# Mutating a minibinder against a DUF3077 protein

The target is a DUF3077 domain-containing protein from unclassified Candidatus Accumulibacter.

Target sequence: MTTTATSFNYPSAAAPVYSIAEGASLGDLSDMLSARLAHLDAILAMTHGEAGEAFRTFRSDTQDTYLWGCRQLATECRELFEQVAARASHGTK

Starting binder: SEIPLKVFAIILRPIAEALIQRGYSKEGESFDYLRSEFRFIIREAREEGDEETEEIAREALEEVE

Backbone model:
Amino acid sequence: MTTTATSFNYPSAAAPVYSIAEGASLGDLSDMLSARLAHLDAILAMTHGEAGEAFRTFRSDTQDTYLWGCRQLATECRELFEQVAARASHGTK
Amino acid sequence: SEIPLKVFAIILRPIAEALIQRGYSKEGESFDYLRSEFRFIIREAREEGDEETEEIAREALEEVE
């Protein structure tokens, strides 16, 4: 499982949107969830403080689209959590 | 699996540019978040084969390094 290439390539065939965790281990799912939560935290940080002052100068529809994106990421985090919980309680991959 | 990466890349880049125009230090916390986010977007866009989003985020990362 260890890869040392300077340029790392995955197969071009992407997993379907709702099978993001198909074939992933419990550990992989937990890592994906943690990373997505960190990124959700960071993109929300851009909506307040000094960056938030810039954010609030954008048109209302731009702000709404950004927040819609944050909501989509939060939804993905919830779906990943449900997969983690299901695998932890079921004891299978 | 499809995070709206393009939405973030399109909007985060102008935020970064606005902070630069306002003279905020690139060593500040906001730029730490921006660099981290652009690196995340680059990785995820590459995994999804989204070359347009990857390029936007790469150009933005160069501006905030």

All structures and outcomes here are computed predictions, with no experimental confirmation.

## Round 1: E2P and E37S

Binder E2, in the opening loop, grazes target E76. Binder E37, in helix 2, hydrogen-bonds to target H39 and also rests against A42 and I43.

With E2P and E37S in place, the target is predicted to be engaged better than by the starting design. P2 has no stable contact, and S37 only brushes the old partners. A small, neutral serine may cost less to bury than glutamate, though proline could also help by stiffening the loop. This variant becomes the reference, the best design so far, on which further mutations are made.

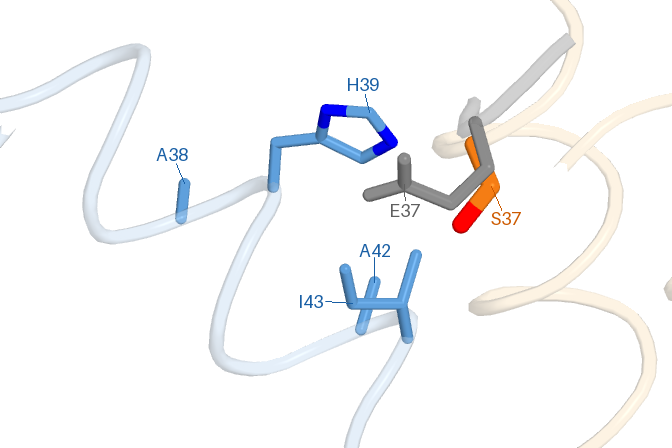
E37S beside target H39, A42 and I43, with the old side chain gray, the new one orange and target residues blue. Dashes in these pictures mark polar contacts in a single prediction; the discussion ignores those that don't recur across predictions.

## Round 2: V7I and L19K

Both positions lie in binder helix 1, where V7 touches target T65 and L19 meets target E50 and A51.

The V7I/L19K variant is predicted to be a far weaker binder than the reference, and it is dropped. It cannot be placed reliably on the target, so there are no new contacts to read. Lysine may be a poor substitute for leucine's nonpolar packing, even beside a glutamate, but V7I could share the blame.

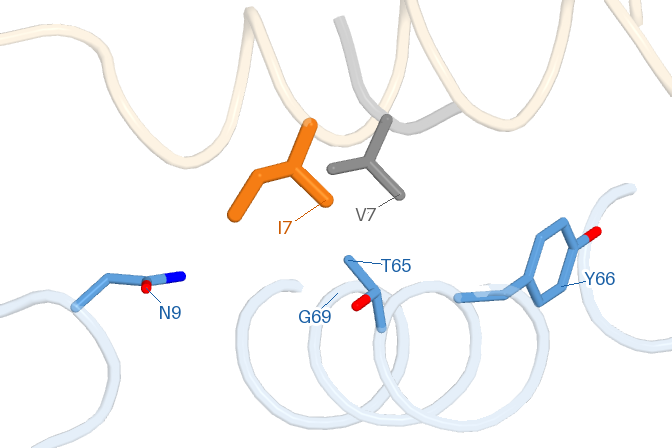
V7I with target T65, Y66 and G69.

## Round 3: R22N and Y24K

Binder R22, in helix 1, forms a salt bridge with target E53 and touches A54. Binder Y24, in the following loop, lies against target E50.

Relative to the reference, R22N with Y24K weakens the predicted association, and neither is kept. K24 gains a salt bridge to target E50, while the shorter N22 makes no lasting contact. The new ion pair apparently fails to repay the loss of the old one and of the aromatic ring.

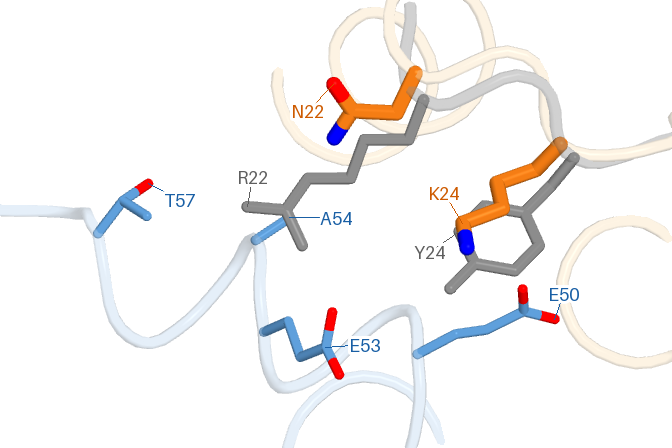
R22N and Y24K near target E50, E53 and A54.

## Round 4: V7P and F40I

Binder V7 contacts target T65, while binder F40, in helix 2, leans on target R36 and H39.

Per the model, V7P with F40I probably lowers affinity sharply, so the reference stands. No dependable bound structure emerges. Isoleucine lacks the flat face that phenylalanine offers to arginine and histidine, and proline can disturb a helix. This round cannot separate those explanations.

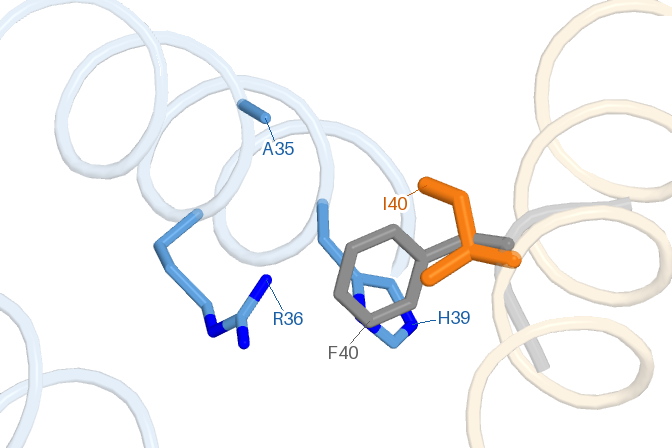
F40I beside target A35, R36 and H39.

## Round 5: P14G

Binder P14 sits within helix 1, against target F58.

Where P14G is made, the binder's predicted affinity climbs, and the mutation is carried forward. G14 hardly reaches target F58, but binder L12 gains contact with target I43. As the only mutation, P14G earns the credit. Removing a mid-helix proline plausibly lets the helix settle more comfortably on the target.

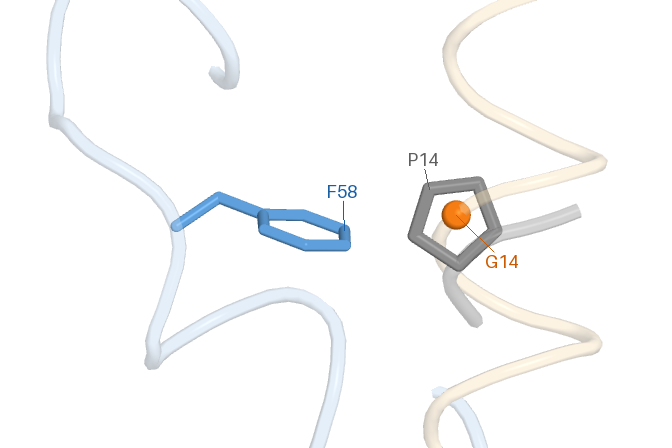
P14G next to target F58.

## Round 6: L19R and E48S

Binder L19 rests on target E50 and A51. Binder E48, in helix 2, has no regular partner on the target.

With L19R and E48S in place, the target is predicted to be engaged far worse than by the reference. The binding geometry becomes uncertain, and both mutations are discarded. L19R is the likelier cause, since it alters an interface position and echoes round 2, although E48S might affect the binder's own fold.

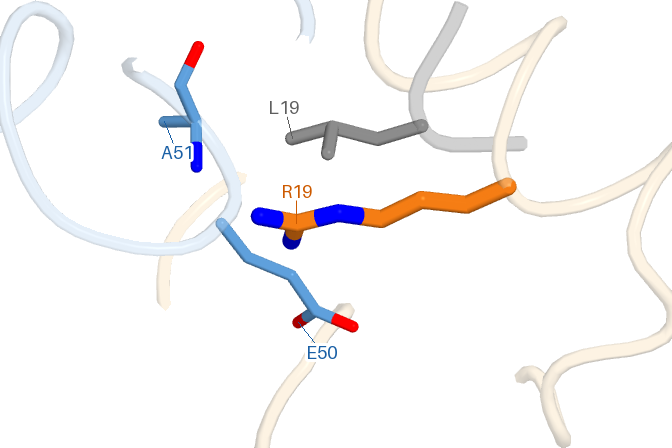
L19R with target E50 and A51.

## Round 7: P2K and F8R

Binder P2 now skims target E76. Binder F8, in helix 1, nestles among target I43, Y66, G69 and C70.

The P2K/F8R variant is computed to be a much weaker binder than the reference and is set aside. No trustworthy complex is obtained. Burying arginine's charge in a largely nonpolar patch should be costly, which makes F8R the main suspect without clearing P2K.

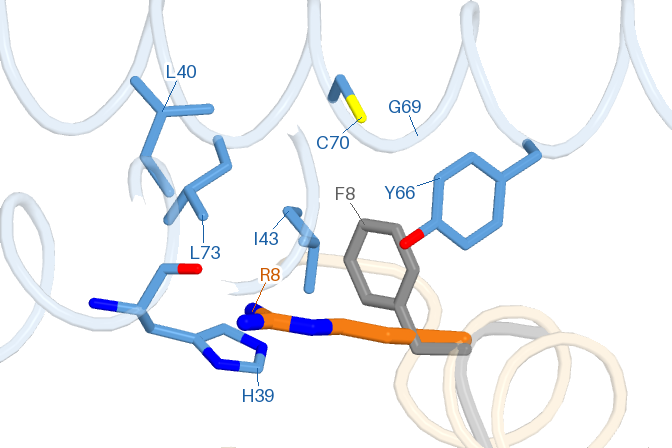
F8R, laid onto the earlier design's pose, among target I43, Y66, G69 and C70.

## Round 8: I3Y and A18E

Binder I3, in the opening loop, touches target L73. Binder A18, in helix 1, just reaches target A54.

Relative to the reference, I3Y with A18E strengthens the modelled association, and both are kept. Y3 hydrogen-bonds to target H39 and lies against I43, G69 and L73. Binder E18 settles on target A54, and binder S1 gains a hydrogen bond to target E76. Meanwhile, binder V7, L12 and R22 lose their packing against target T65, M46 and A54, respectively. Tyrosine's ring and hydroxyl seem suited to a nonpolar patch edged by histidine, though E18 may contribute too.

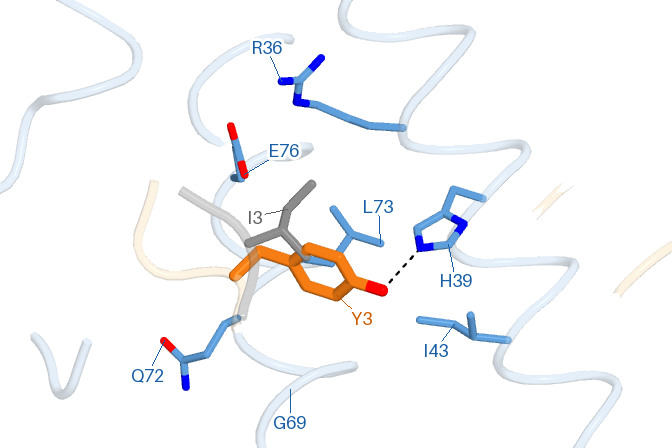
I3Y among target H39, I43, G69 and L73.

## Round 9: S1A and I11T

Binder S1, at the chain's start, hydrogen-bonds to target E76. Binder I11, in helix 1, fits against target F58, T62 and Y66.

Per the model, S1A with I11T probably lowers affinity, so neither is retained. A1 loses the hydrogen bond, and T11 contacts target F55, F58 and Y66. Binder V7 and L12 recover their earlier packing, but Y3 lets go of target H39 and I43. Both the lost hydrogen bonds and a polar threonine among aromatic rings could explain the decline.

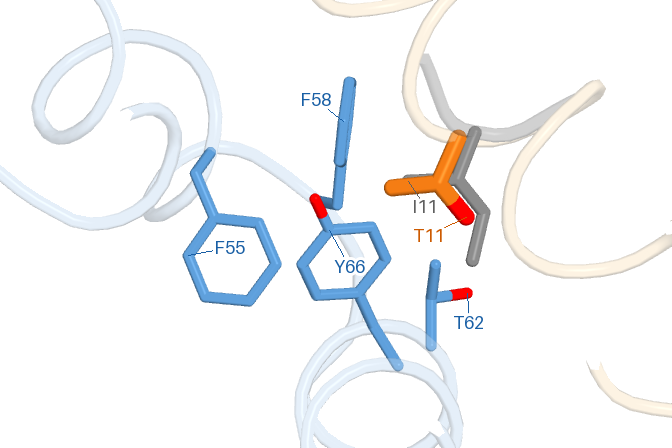
I11T with target F55, F58, T62 and Y66.

## Round 10: P4F and L34F

Binder P4, in the opening loop, lies on target W68 and G69. Binder L34, in helix 2, touches target M46.

Where P4F and L34F are made, predicted affinity falls steeply, and the reference is unchanged. The variant finds no convincing position on the target. Either ring may be too bulky for its site, and losing proline may also loosen the loop.

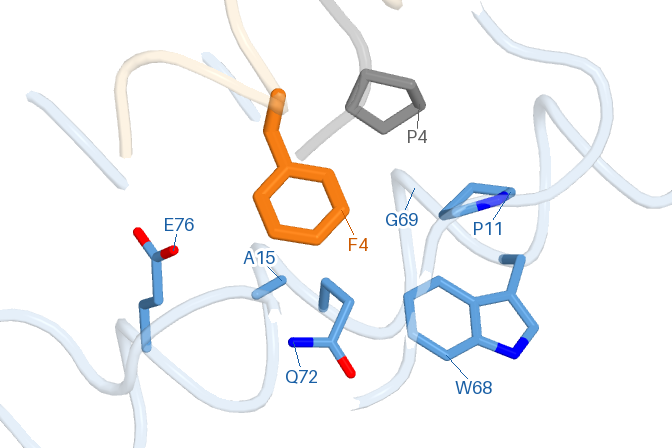
P4F near target W68, G69 and Q72.

## Round 11: Y33V and F40Y

In binder helix 2, Y33 covers target A42, A45 and M46, while F40 meets target A35, R36 and H39.

With Y33V and F40Y in place, modelled engagement is far worse than for the reference, and the pair is rejected. V33 no longer reaches target A45, while Y40 hydrogen-bonds to target R36. Binder Y3 and L12 both lose target I43, and Y3 also loses target G69. The lost packing seems to outweigh the added hydrogen bond, though either mutation could be responsible.

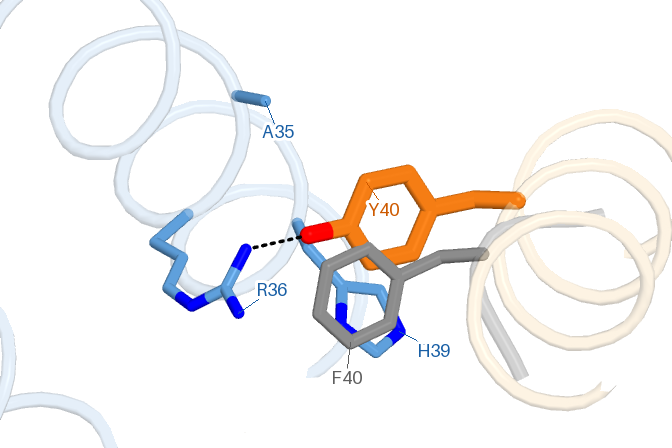
F40Y beside target A35, R36 and H39.

## Round 12: S30G and F40R

Binder S30, in helix 2, hydrogen-bonds to target E50. Binder F40 still rests on target A35, R36 and H39.

The S30G/F40R variant is expected to bind much more weakly than the reference and is not kept. Its placement is unresolved. Glycine removes the bonding hydroxyl, and arginine would bring positive charge close to target R36, so either could do harm.

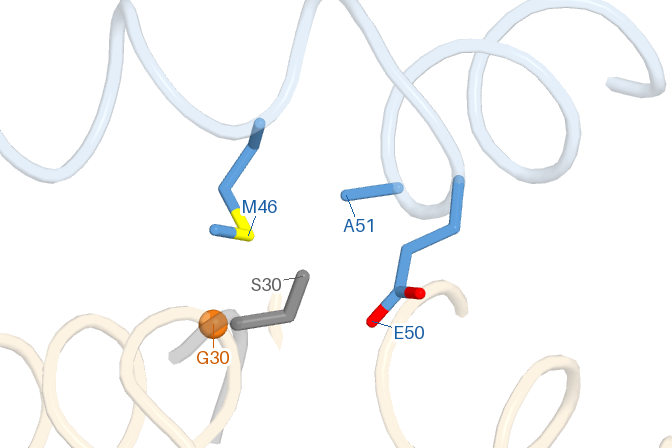
S30G, laid onto the earlier design's pose, near target M46, E50 and A51.

## Round 13: V7P and F8M

Early in binder helix 1, V7 now only grazes target T65, and F8 contacts target I43, Y66, G69 and C70.

Relative to the reference, V7P with F8M strengthens the predicted association, and both are carried forward. P7 still grazes target T65, and M8 keeps only target Y66. However, binder P4 gains target Q72, and binder I11 gains target T65. Flexible methionine may let its neighbors settle while staying nonpolar, unlike the arginine of round 7. Proline is often tolerated near a helix's start, and its acceptance here casts suspicion on F40I in round 4, although the background differs.

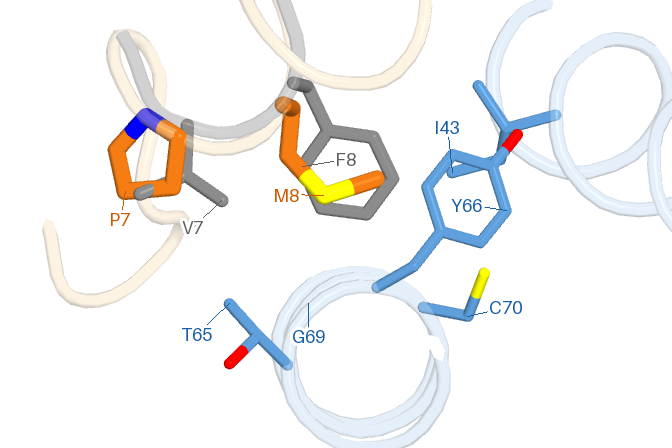
V7P and F8M with target I43, T65, Y66, G69 and C70.

## Round 14: Y3I and S37E

These mutations restore two starting residues. Binder Y3 contacts target I43, G69 and L73 and hydrogen-bonds to H39 and, through its backbone, E76. Binder S37 lightly touches target H39, A42 and I43.

Per the model, Y3I with S37E probably lowers affinity greatly, so Y3 and S37 stay. I3 holds only target L73, while E37 takes over the bond to target H39 and presses on A42 and I43. The contacts gained in round 13 disappear, binder L12 trades target I43 for M46, and binder I15 gains target A51. Reaching target H39 from position 3 appears preferable, perhaps because tyrosine also anchors the loop.

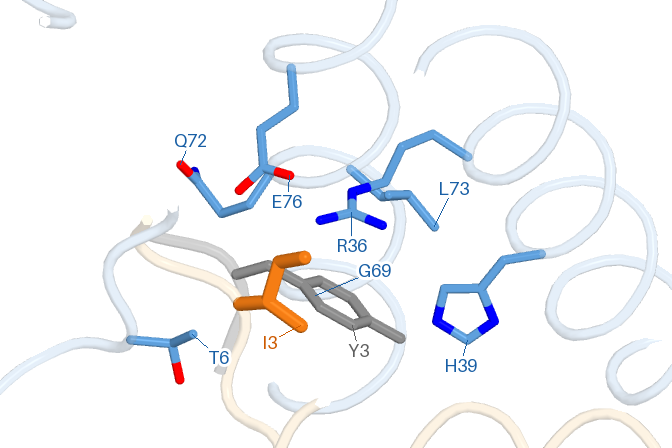
Y3I near target H39, G69, L73 and E76.

## Round 15: L12I and L19A

In binder helix 1, L12 lies against target I43 and Y66, and L19 against target E50 and A51.

Where L12I and L19A are made, computed affinity drops sharply, and both are discarded. No reliable binding mode remains. Lysine, arginine and alanine at binder position 19 have each accompanied a large loss, suggesting that leucine's packing matters beyond simply avoiding charge. None was tested alone, however, and isoleucine's branching may fit position 12 poorly.

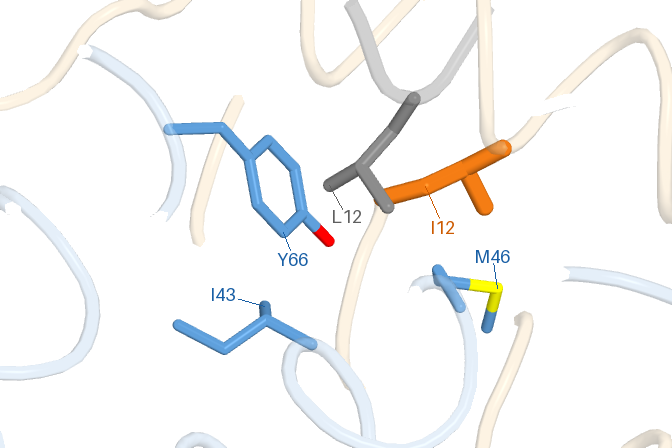
L12I among target I43, M46 and Y66.

## Round 16: E18M and E47H

Binder E18 touches target A54, whereas binder E47, in helix 2, makes no persistent contact.

With E18M and E47H in place, the target is predicted to be engaged about as well as by the reference, which is retained. M18 still meets target A54, and H47 finds no stable partner. Position 18 therefore seems not to need a negative charge.

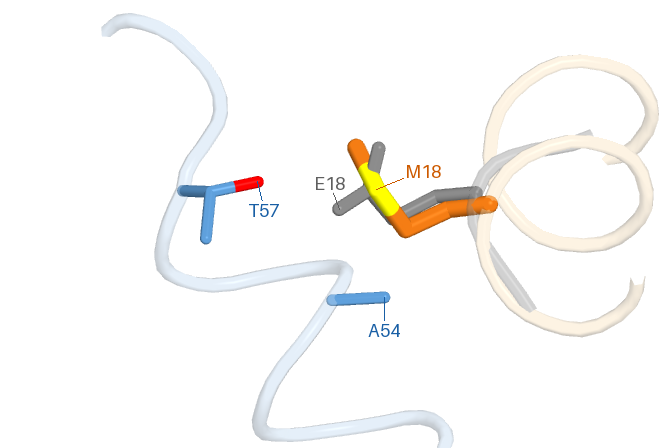
E18M beside target A54 and T57.

## The resulting design

The best design comes from round 13 and carries E2P, I3Y, V7P, F8M, P14G, A18E and E37S. It is predicted to bind far better than the start, with a confidently modelled interface.

Final binder: SPYPLKPMAIILRGIAEELIQRGYSKEGESFDYLRSSFRFIIREAREEGDEETEEIAREALEEVE

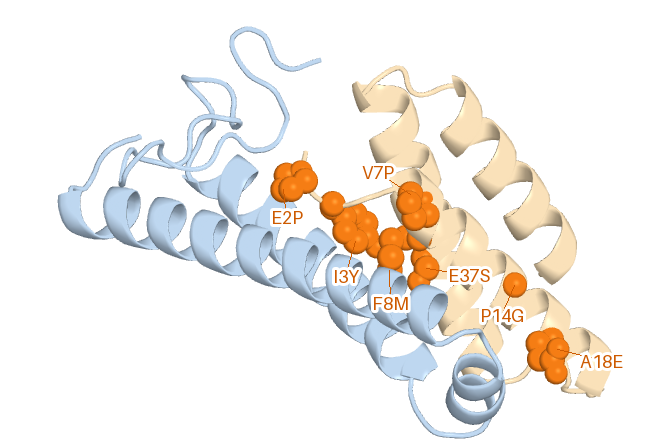
The final complex, with the target pale blue, the binder pale orange and side chains that differ from the start as orange spheres.

## What this target wants from a binder

The predictions favor a nonpolar face on binder helix 1, with M8, I11, L12 and I15 covering target I43, M46, F55, F58 and Y66, and leucine at 19 against target E50 and A51. Glycine is preferred to proline at 14. This is the only mutation tested alone, so the other preferences are inferred from pairs and contacts.

In the binder's opening loop, they favor tyrosine at 3, hydrogen-bonded to target H39, and compact proline at 4 against target W68. In helix 2, they favor a small serine at 37, with Y33 and L34 over target M46 and phenylalanine at 40 beside target R36 and H39. Polar contacts complete the interface: binder S1 and S30 hydrogen-bond to target E76 and E50, and binder R22 and E44 pair with target E53 and R36, respectively.

The predictions argue against positive charge at binder positions 8, 19 and 40, smaller side chains at 11, 19 and 33, and added bulk at 4 and 34 together. They also discourage giving up established packing for a new hydrogen bond or salt bridge.